User: An arginine on a helix of my target, a YCII-related domain-containing protein from Microbacteriaceae, meets both helices of my 63-residue minibinder. What surrounds it?

Target: MTDTELWHLLIHTPGPLADPAVPFEQASWYPLHRKLHIRLAEAGYLIASGPLPGRPGAVQTLVRGADTEELSWVATELDRAVVDGFLEVEIVPWAIADSMFDFDDEDDDEDVQPGGGQ

Starting binder: SLMKIVMIYLYIENKLDRLEEALKAEAGGSDDEEEIDELYESASEILSEIFSEMVKKYKRENQ

This is the structural model for those sequences.
């Protein structure tokens, strides 16, 4: 068993109050959902987010480095789009064995060896 | 963990958003709604600044 990194896929689908005739970027709840993304990104948790082409209303968020229980609370109880019934969410832990991403979320000022070859 | 900072920020911000909504509903479209908007914007900016400072402090202390 090689070392793996735990990621989480947040699978969003339309909730009971979603209006399928409104593109999600124009929906009143979308700015609230974006607040979650912004804070996760600033703290270094966000990998990517976006819609699934061909599945209207399906929006996914990919997260790294989070504890499952804490993330579950954030993604359900603290996402106004979910709380207010516009989105449903499923949180899927994903043990990543292979990735091309290098997540350096520390402020590594002591890595001041520009020629040090990282 | 940094996720706890995210949790605290979002919790507080969601409470402020709901308070703003309730105050606007009570104001009924009067000039008071504009004052409520301005107060909320100011509070939201302060909270965002606090969040950013807490994240930076955490990263410095845990590198």
């Amino acid at each position: 068993m090689t070392d793996t990194e735990l990621w989480h896929l947040l699978i969003h689908t339309p909730g009971p109050l979603a209006d399928p005739a409104v593109p999600f970027e124009q929906a009143s709840w979308y700015p609230l959902h974006r607040k979650l993304h912004i804070r996760l990104a600033e703290a270094g948790y966000l990998i990517a987010s976006g819609p699934l082409p061909g599945r209207p209303g399906a929006v996914q968020t990919l997260v790294r480095g989070a504890d499952t229980e804490e993330l579950s609370w954030v993604a359900t109880e603290l996402d106004r789009a979910v709380v207010d019934g516009f989105l449903e969410v499923e949180i899927v832990p994903w043990a990543i064995a292979d990735s091309m991403f290098d997540f350096d979320d520390e402020d590594d000022d002591e890595d001041v060896q520009p020629g040090g070859g990282q | 963990s940094l996720m706890k900072i995210v949790m605290i920020y979002l919790y507080i911000e969601n409470k402020l958003d709901r308070l703003e909504e309730a105050l606007k509903a009570e104001a009924g479209g009067s000039d008071d709604e504009e004052e409520i908007d301005e107060l909320y914007e100011s509070a939201s900016e302060i909270l965002s600044e606090i969040f950013s400072e807490m994240v930076k402090k955490y990263k410095r202390e845990n590198q």

Advisor: That is the target's Arg39, flanked by Lys35 and Glu42. Nearby, the binder's first helix covers a hydrophobic patch formed by target Leu40, Tyr45, Trp73, Val74 and Leu78, with Glu70 and Arg80 at its edges. All structures and binding outcomes here are computed estimates, with no measurement behind them. Each mutant carries substitutions in the binder and is compared with the reference, the best design so far.

User: In what direction, if any, would Tyr9Phe with Glu13Asp move binding?

Advisor: Upward, by prediction, so this mutant becomes the reference. On the first helix, Phe9 still rests against target Arg39 but loses the tyrosine's hydrogen bond. The shorter Asp13 forms a salt bridge with Arg39, whereas Glu13 pairs with target Lys35. Binder Leu10 also gains contact with Arg39, while Ser48 loses its hydrogen bond there. The arginine may prefer a charged partner, though neither substitution is tested alone.

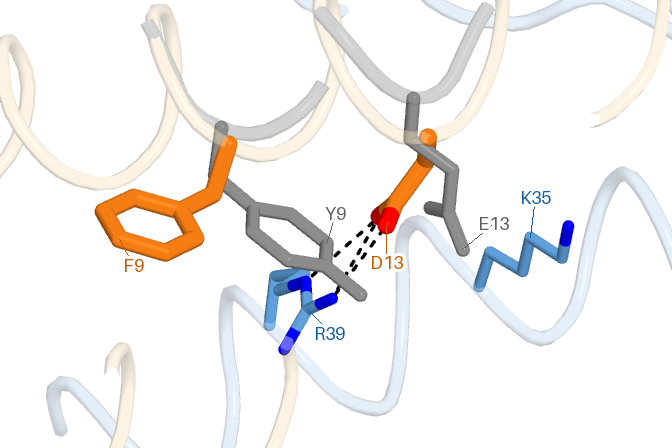
Glu13Asp and Tyr9Phe beside target Lys35 and Arg39, with old side chains gray, new ones orange and target residues blue. Throughout, dashed lines are the polar contacts of just the one model drawn; the discussion ignores those that don't recur across predictions.

User: I need a binder at least as good as the reference. Does Lys4Glu with Glu41Gln clear that bar?

Advisor: Yes, it is predicted to roughly match the reference, which stays. Position 4 swaps a salt bridge with target Glu70 for a like-charge approach, while position 41 has no lasting target contact either way. New packing of binder Asp13 on target Lys35, and binder Asp17 on target Leu32, may compensate.

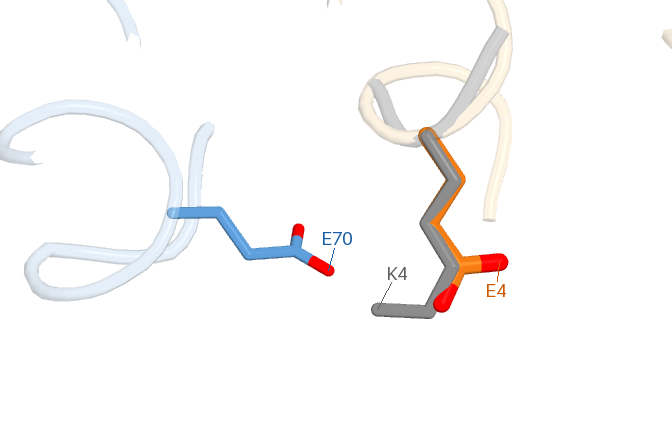
Lys4Glu beside target Glu70.

User: I'm thinking about Glu21Phe with Ser48Leu. Worth it?

Advisor: Probably not; binding is predicted to fall. Phe21 gives up the glutamate's salt bridge to target Arg80 and finds no steady replacement. On the second helix, Leu48 only grazes target Ile38 and Arg39. The mutant seems to trade a charge pair for hydrophobic groups with little to rest on.

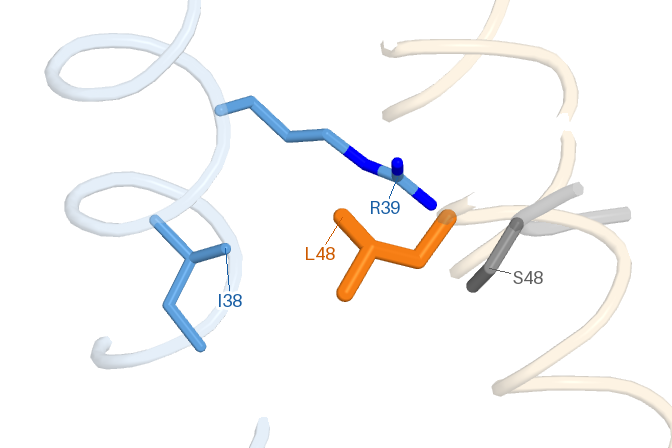
Ser48Leu near target Ile38 and Arg39.

User: Does Phe51Tyr compromise binding relative to the reference?

Advisor: No, it is a predicted improvement and is carried forward. This second-helix ring still lies against target Arg39 and Glu42, and its new hydroxyl hydrogen-bonds to the Arg39 backbone. Binder Ser48 also regains its bond to Arg39. Adding a polar anchor without sacrificing packing probably explains the gain.

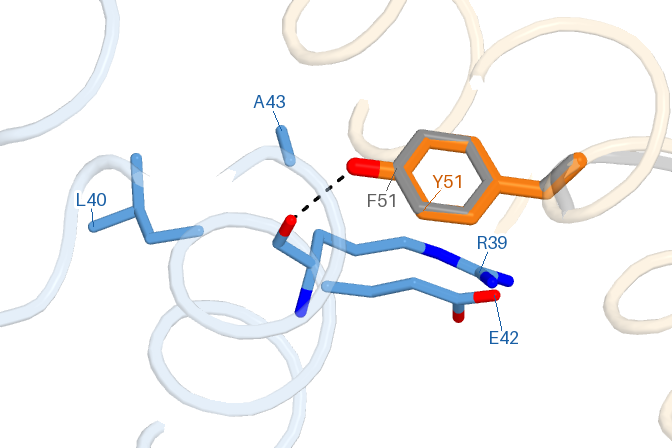
Phe51Tyr among target Arg39, Leu40, Glu42 and Ala43, with the old binder laid onto the new pose.

User: Is the mutant with Tyr11Ile and Tyr51Asp a stronger or weaker binder?

Advisor: Far weaker, as modelled. In the reference, Tyr11 leans on target Leu78 and Tyr51 on target Arg39 and Glu42. The mutant cannot be placed reliably, so its contacts are unknown. Losing both rings and bringing an acid near Glu42 are plausible causes.

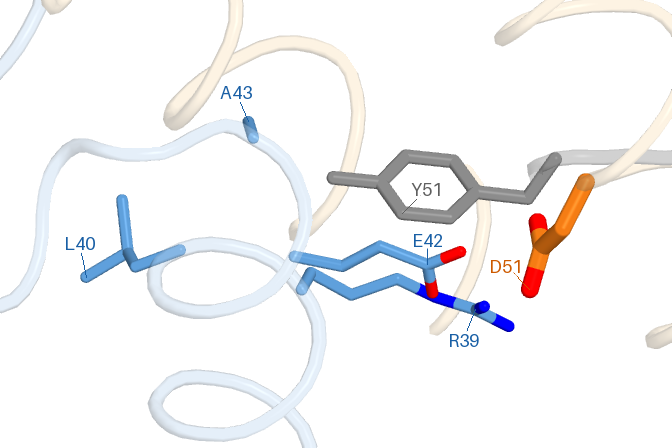
Tyr51Asp near target Arg39 and Glu42, with the mutant laid onto the earlier design's pose.

User: How does Leu10Asp affect recognition of the target?

Advisor: Recognition is predicted to suffer. Leu10, on the first helix, nestles against target Leu36, Arg39 and Leu78. Aspartate keeps only the leucines, where shielding its charge from water is probably costly. Binder Asp17 also loses its salt bridge to target Lys35, and packing on target Arg80 recedes.

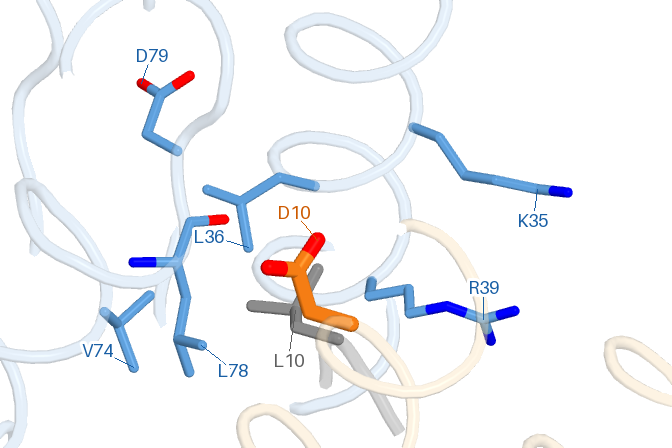
Leu10Asp among target Leu36, Arg39, Val74 and Leu78.

User: Which way, if any, would Asp13Ser with Tyr51Leu move binding?

Advisor: Sharply downward, in the prediction. Ser13 loses the salt bridge to target Arg39. Leu51 loses the backbone hydrogen bond and merely brushes Arg39 and Glu42, and binder Ser52 releases target Glu42. Both helices loosen around the same arginine, which may explain the size of the drop.

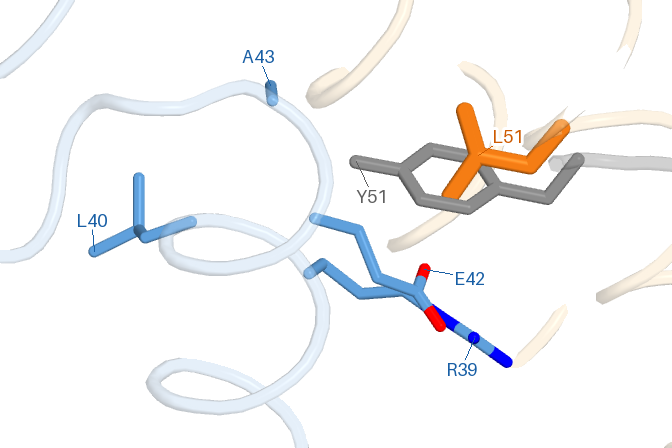
Tyr51Leu near target Arg39, Leu40, Glu42 and Ala43.

User: Is Asp17Ser with Ser48Asp at least as good as the reference?

Advisor: Yes, it is predicted to surpass it, and both substitutions are kept. Ser17 gives up a salt bridge to target Lys35, but touches target Leu32 and hydrogen-bonds to Arg80. Asp48 replaces a hydrogen bond to target Arg39 with salt bridges to both Lys35 and Arg39. Binder Ser44 also takes over from binder Tyr40 in bonding to Lys35. The acid looks better placed on the second helix, although the credit belongs to the pair.

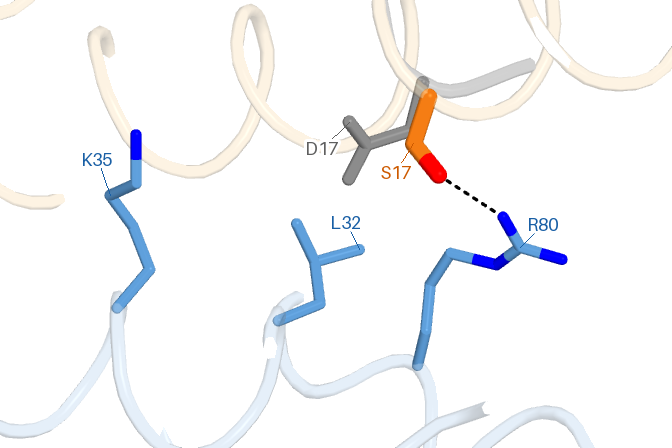
Asp17Ser among target Leu32, Lys35 and Arg80.

User: Would Asn14Trp with Leu47Glu be worthwhile?

Advisor: Probably not, as binding is expected to decline. Trp14 spreads over target Leu78, Arg80 and Val83, and Glu47 turns a marginal contact with target Arg39 into a salt bridge. However, Asn14's hydrogen bond to the Leu78 backbone disappears. That bond may outweigh the additions, but the contacts do not settle it.

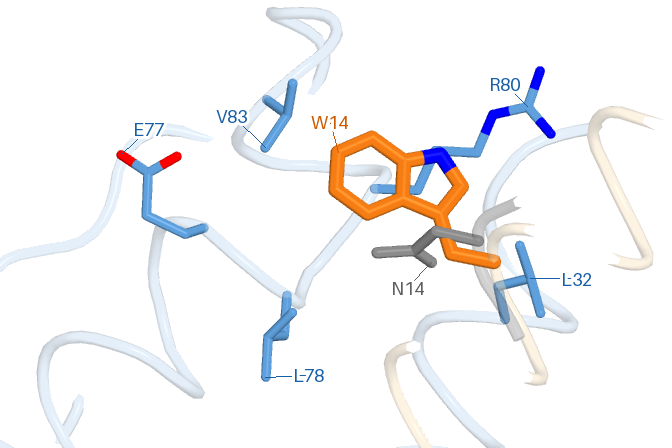
Asn14Trp near target Leu78, Arg80 and Val83.

User: Do Leu2Ile and Phe9Gln compromise binding?

Advisor: Yes, severely, according to the prediction. Ile2 still meets target Ala43 and Tyr45, and Gln9 still meets target Arg39, so their partners alone do not explain it. Elsewhere, packing shifts, with binder Met7 leaving target Trp73 and binder Leu10 leaving target Val74. A flat ring may support the arginine better than glutamine does, or the branching of isoleucine may disturb the fit.

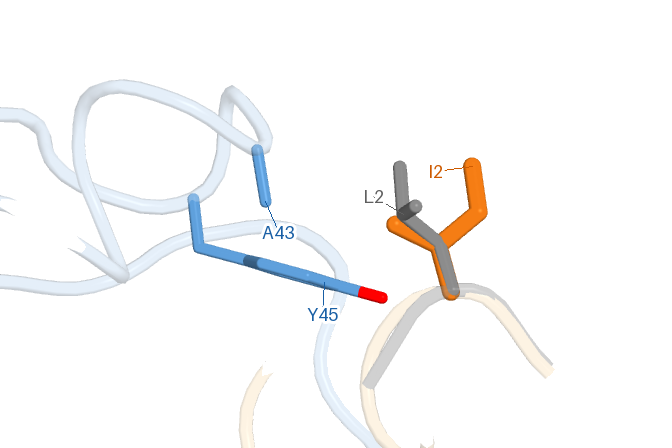
Leu2Ile beside target Ala43 and Tyr45.

User: Is Leu47Tyr with Asp48Asn stronger or weaker than the reference?

Advisor: Weaker, as computed. Tyr47, like the leucine, hardly reaches target Arg39. Neutral Asn48 hydrogen-bonds to Arg39 but loses the salt bridges to it and Lys35. Binder Leu10 and Ser17 also slip from target Val74 and Leu32, respectively. This mutant alone cannot show which substitution is responsible.

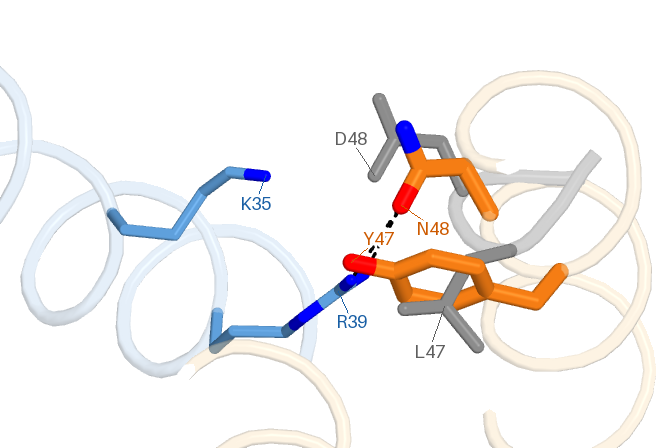
Asp48Asn and Leu47Tyr near target Lys35 and Arg39.

User: Can you help me understand what Asp48Asn alone does to recognition?

Advisor: Predicted recognition looks essentially the same, and the reference keeps Asp48. Asn48 again trades the salt bridges for a hydrogen bond to target Arg39, but binder Asp13 now pairs with target Lys35 too, perhaps compensating. The charge at 48 thus seems dispensable, which implicates Leu47Tyr in the previous loss, at least alongside Asn48.

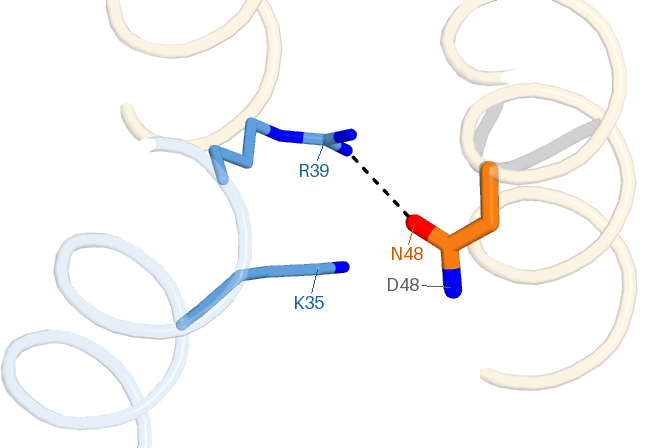
Asp48Asn beside target Lys35 and Arg39.

User: In what direction would Leu2Lys with Tyr51His shift binding, if at all?

Advisor: Downward, as modelled. Lys2 keeps the packing on target Ala43 and Tyr45 and adds a hydrogen bond to the Ala43 backbone. His51 stays against target Arg39 and Glu42 but lacks tyrosine's backbone bond, possibly because it is shorter. Binder Lys59 also lets go of Glu42 and Ala43. These losses appear to outweigh the gains.

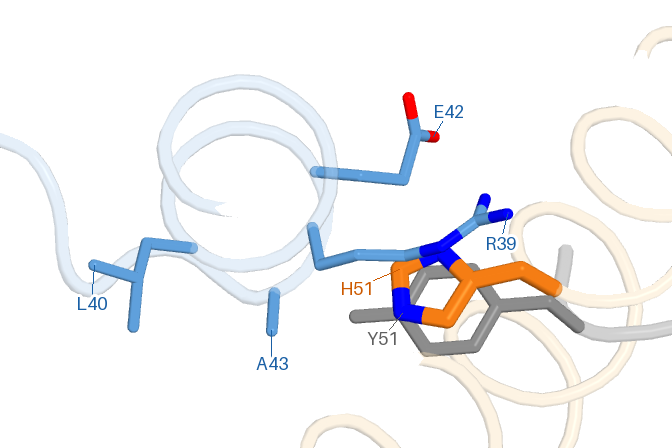
Tyr51His among target Arg39, Leu40, Glu42 and Ala43.

User: Does Met7Phe with Leu47Ile meet the bar set by the reference?

Advisor: No, it is predicted to fall short. Phe7 retains target Trp73, Val74 and Leu78 but loses methionine's contact with Glu70, and binder Leu10 leaves Val74. Position 47 remains at the fringe of target Arg39. Flexible methionine may fit this patch better than a rigid ring, though Ile47 could contribute.

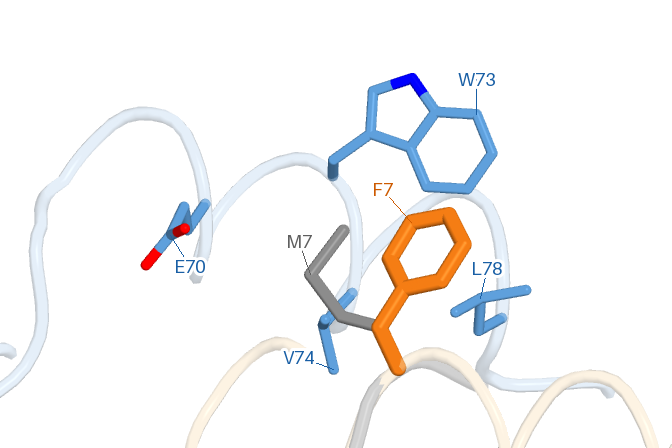
Met7Phe among target Glu70, Trp73, Val74 and Leu78.

User: How about Asp13Asn with Arg18Thr? Worth making?

Advisor: Probably not; a large fall in binding is predicted. Asn13 touches target Lys35 but offers Arg39 only a hydrogen bond in place of a salt bridge. Thr18 removes a like charge near target Arg80, along with most of the packing there. Both mutants that neutralize position 13 fare very poorly, suggesting that its charge matters, but each has a second substitution.

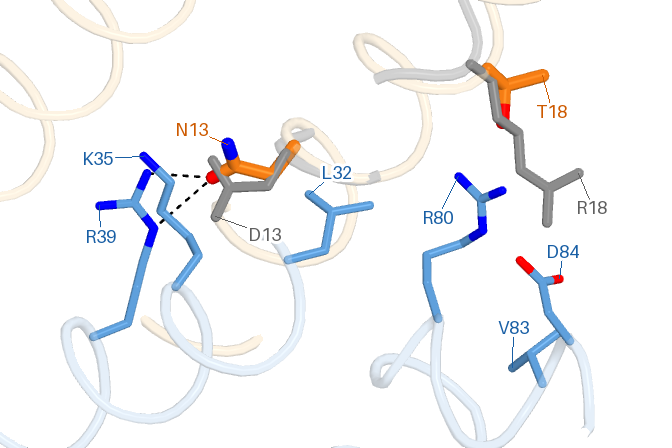
Asp13Asn and Arg18Thr near target Lys35, Arg39, Arg80 and Asp84.

User: Does Lys4Arg compromise binding?

Advisor: No, predicted binding is about level, and Lys4 stays. Either base forms a salt bridge with target Glu70. Since the mutant containing Glu4 also holds level, this pairing probably contributes little.

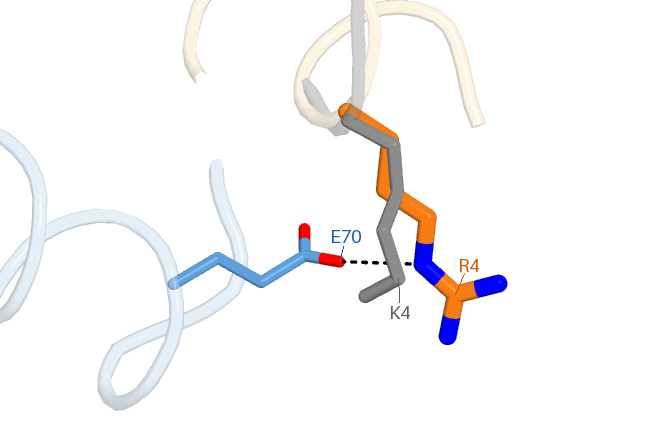
Lys4Arg beside target Glu70.

User: Do Val6Phe and Ser17Trp make a stronger or weaker binder?

Advisor: A much weaker one, by prediction. Where Val6 touches target Tyr45, Phe6 reaches in among target Leu36, Arg39, Leu40 and Val74. Binder Ser1, Leu2 and Met3 lose contact with target Glu70, Ala43 and Leu40, respectively, as though the ring displaces the start of the helix. Trp17 keeps target Leu32 but loses the hydrogen bond to Arg80. Either bulky residue could be at fault.

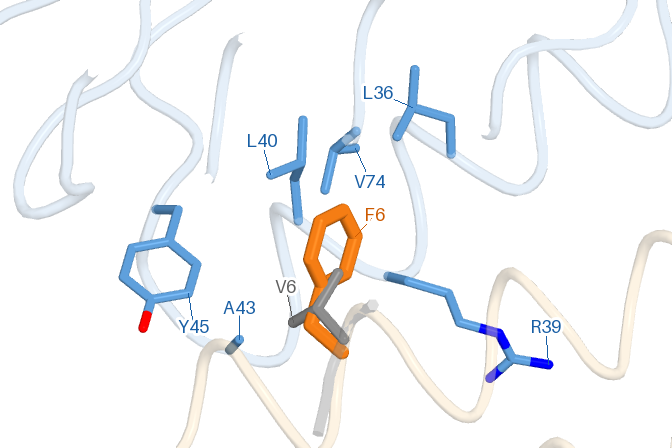
Val6Phe among target Leu36, Arg39, Leu40, Tyr45 and Val74.

User: What effect does Tyr51Gln have on recognition?

Advisor: Recognition is expected to suffer. Gln51 preserves the backbone bond to target Arg39 and the contact with Glu42, and even adds a hydrogen bond to Arg39. Yet binder Leu10, Tyr11 and Ser17 lose packing on target Val74, Leu78 and Leu32, respectively. Hydrogen bonding alone seems insufficient, and tyrosine's broad, rigid ring may help seat the whole binder.

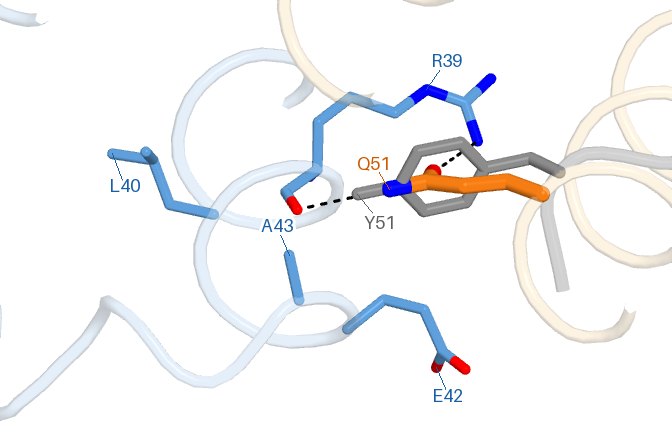
Tyr51Gln among target Arg39, Leu40, Glu42 and Ala43.

User: Which design is best overall, and what does this target want?

Advisor: The best carries Tyr9Phe, Glu13Asp, Asp17Ser, Ser48Asp and Phe51Tyr. It is predicted to bind far better than the start, with a confidently modelled interface.

Final binder: SLMKIVMIFLYIDNKLSRLEEALKAEAGGSDDEEEIDELYESASEILDEIYSEMVKKYKRENQ

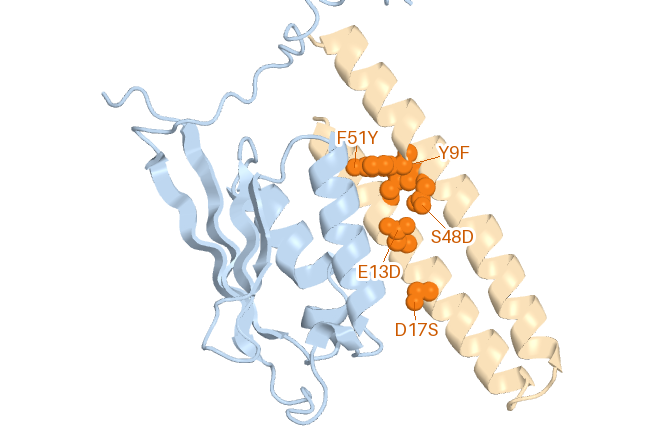
The final complex, with the target pale blue, the binder pale orange and side chains that differ from the start as orange spheres.

The predictions favor surrounding target Arg39 with binder Phe9, an acidic Asp13 and Tyr51, which combines ring packing with a backbone hydrogen bond. They also favor a small polar Ser17 together with Asp48, although asparagine serves about as well at 48. The target's hydrophobic patch is covered by binder Leu2, Met3, Val6, Met7, Leu10 and Tyr11, with binder Asn14 bonding to the backbone at its edge. Position 4 appears tolerant of either charge.

The clearest things to avoid, from single substitutions, are an acid at binder position 10 and losing either the ring or the hydroxyl at 51. Paired substitutions argue more tentatively against neutralizing position 13 or introducing large aromatic side chains at 6, 7, 14, 17, 21 or 47, even where they add contacts.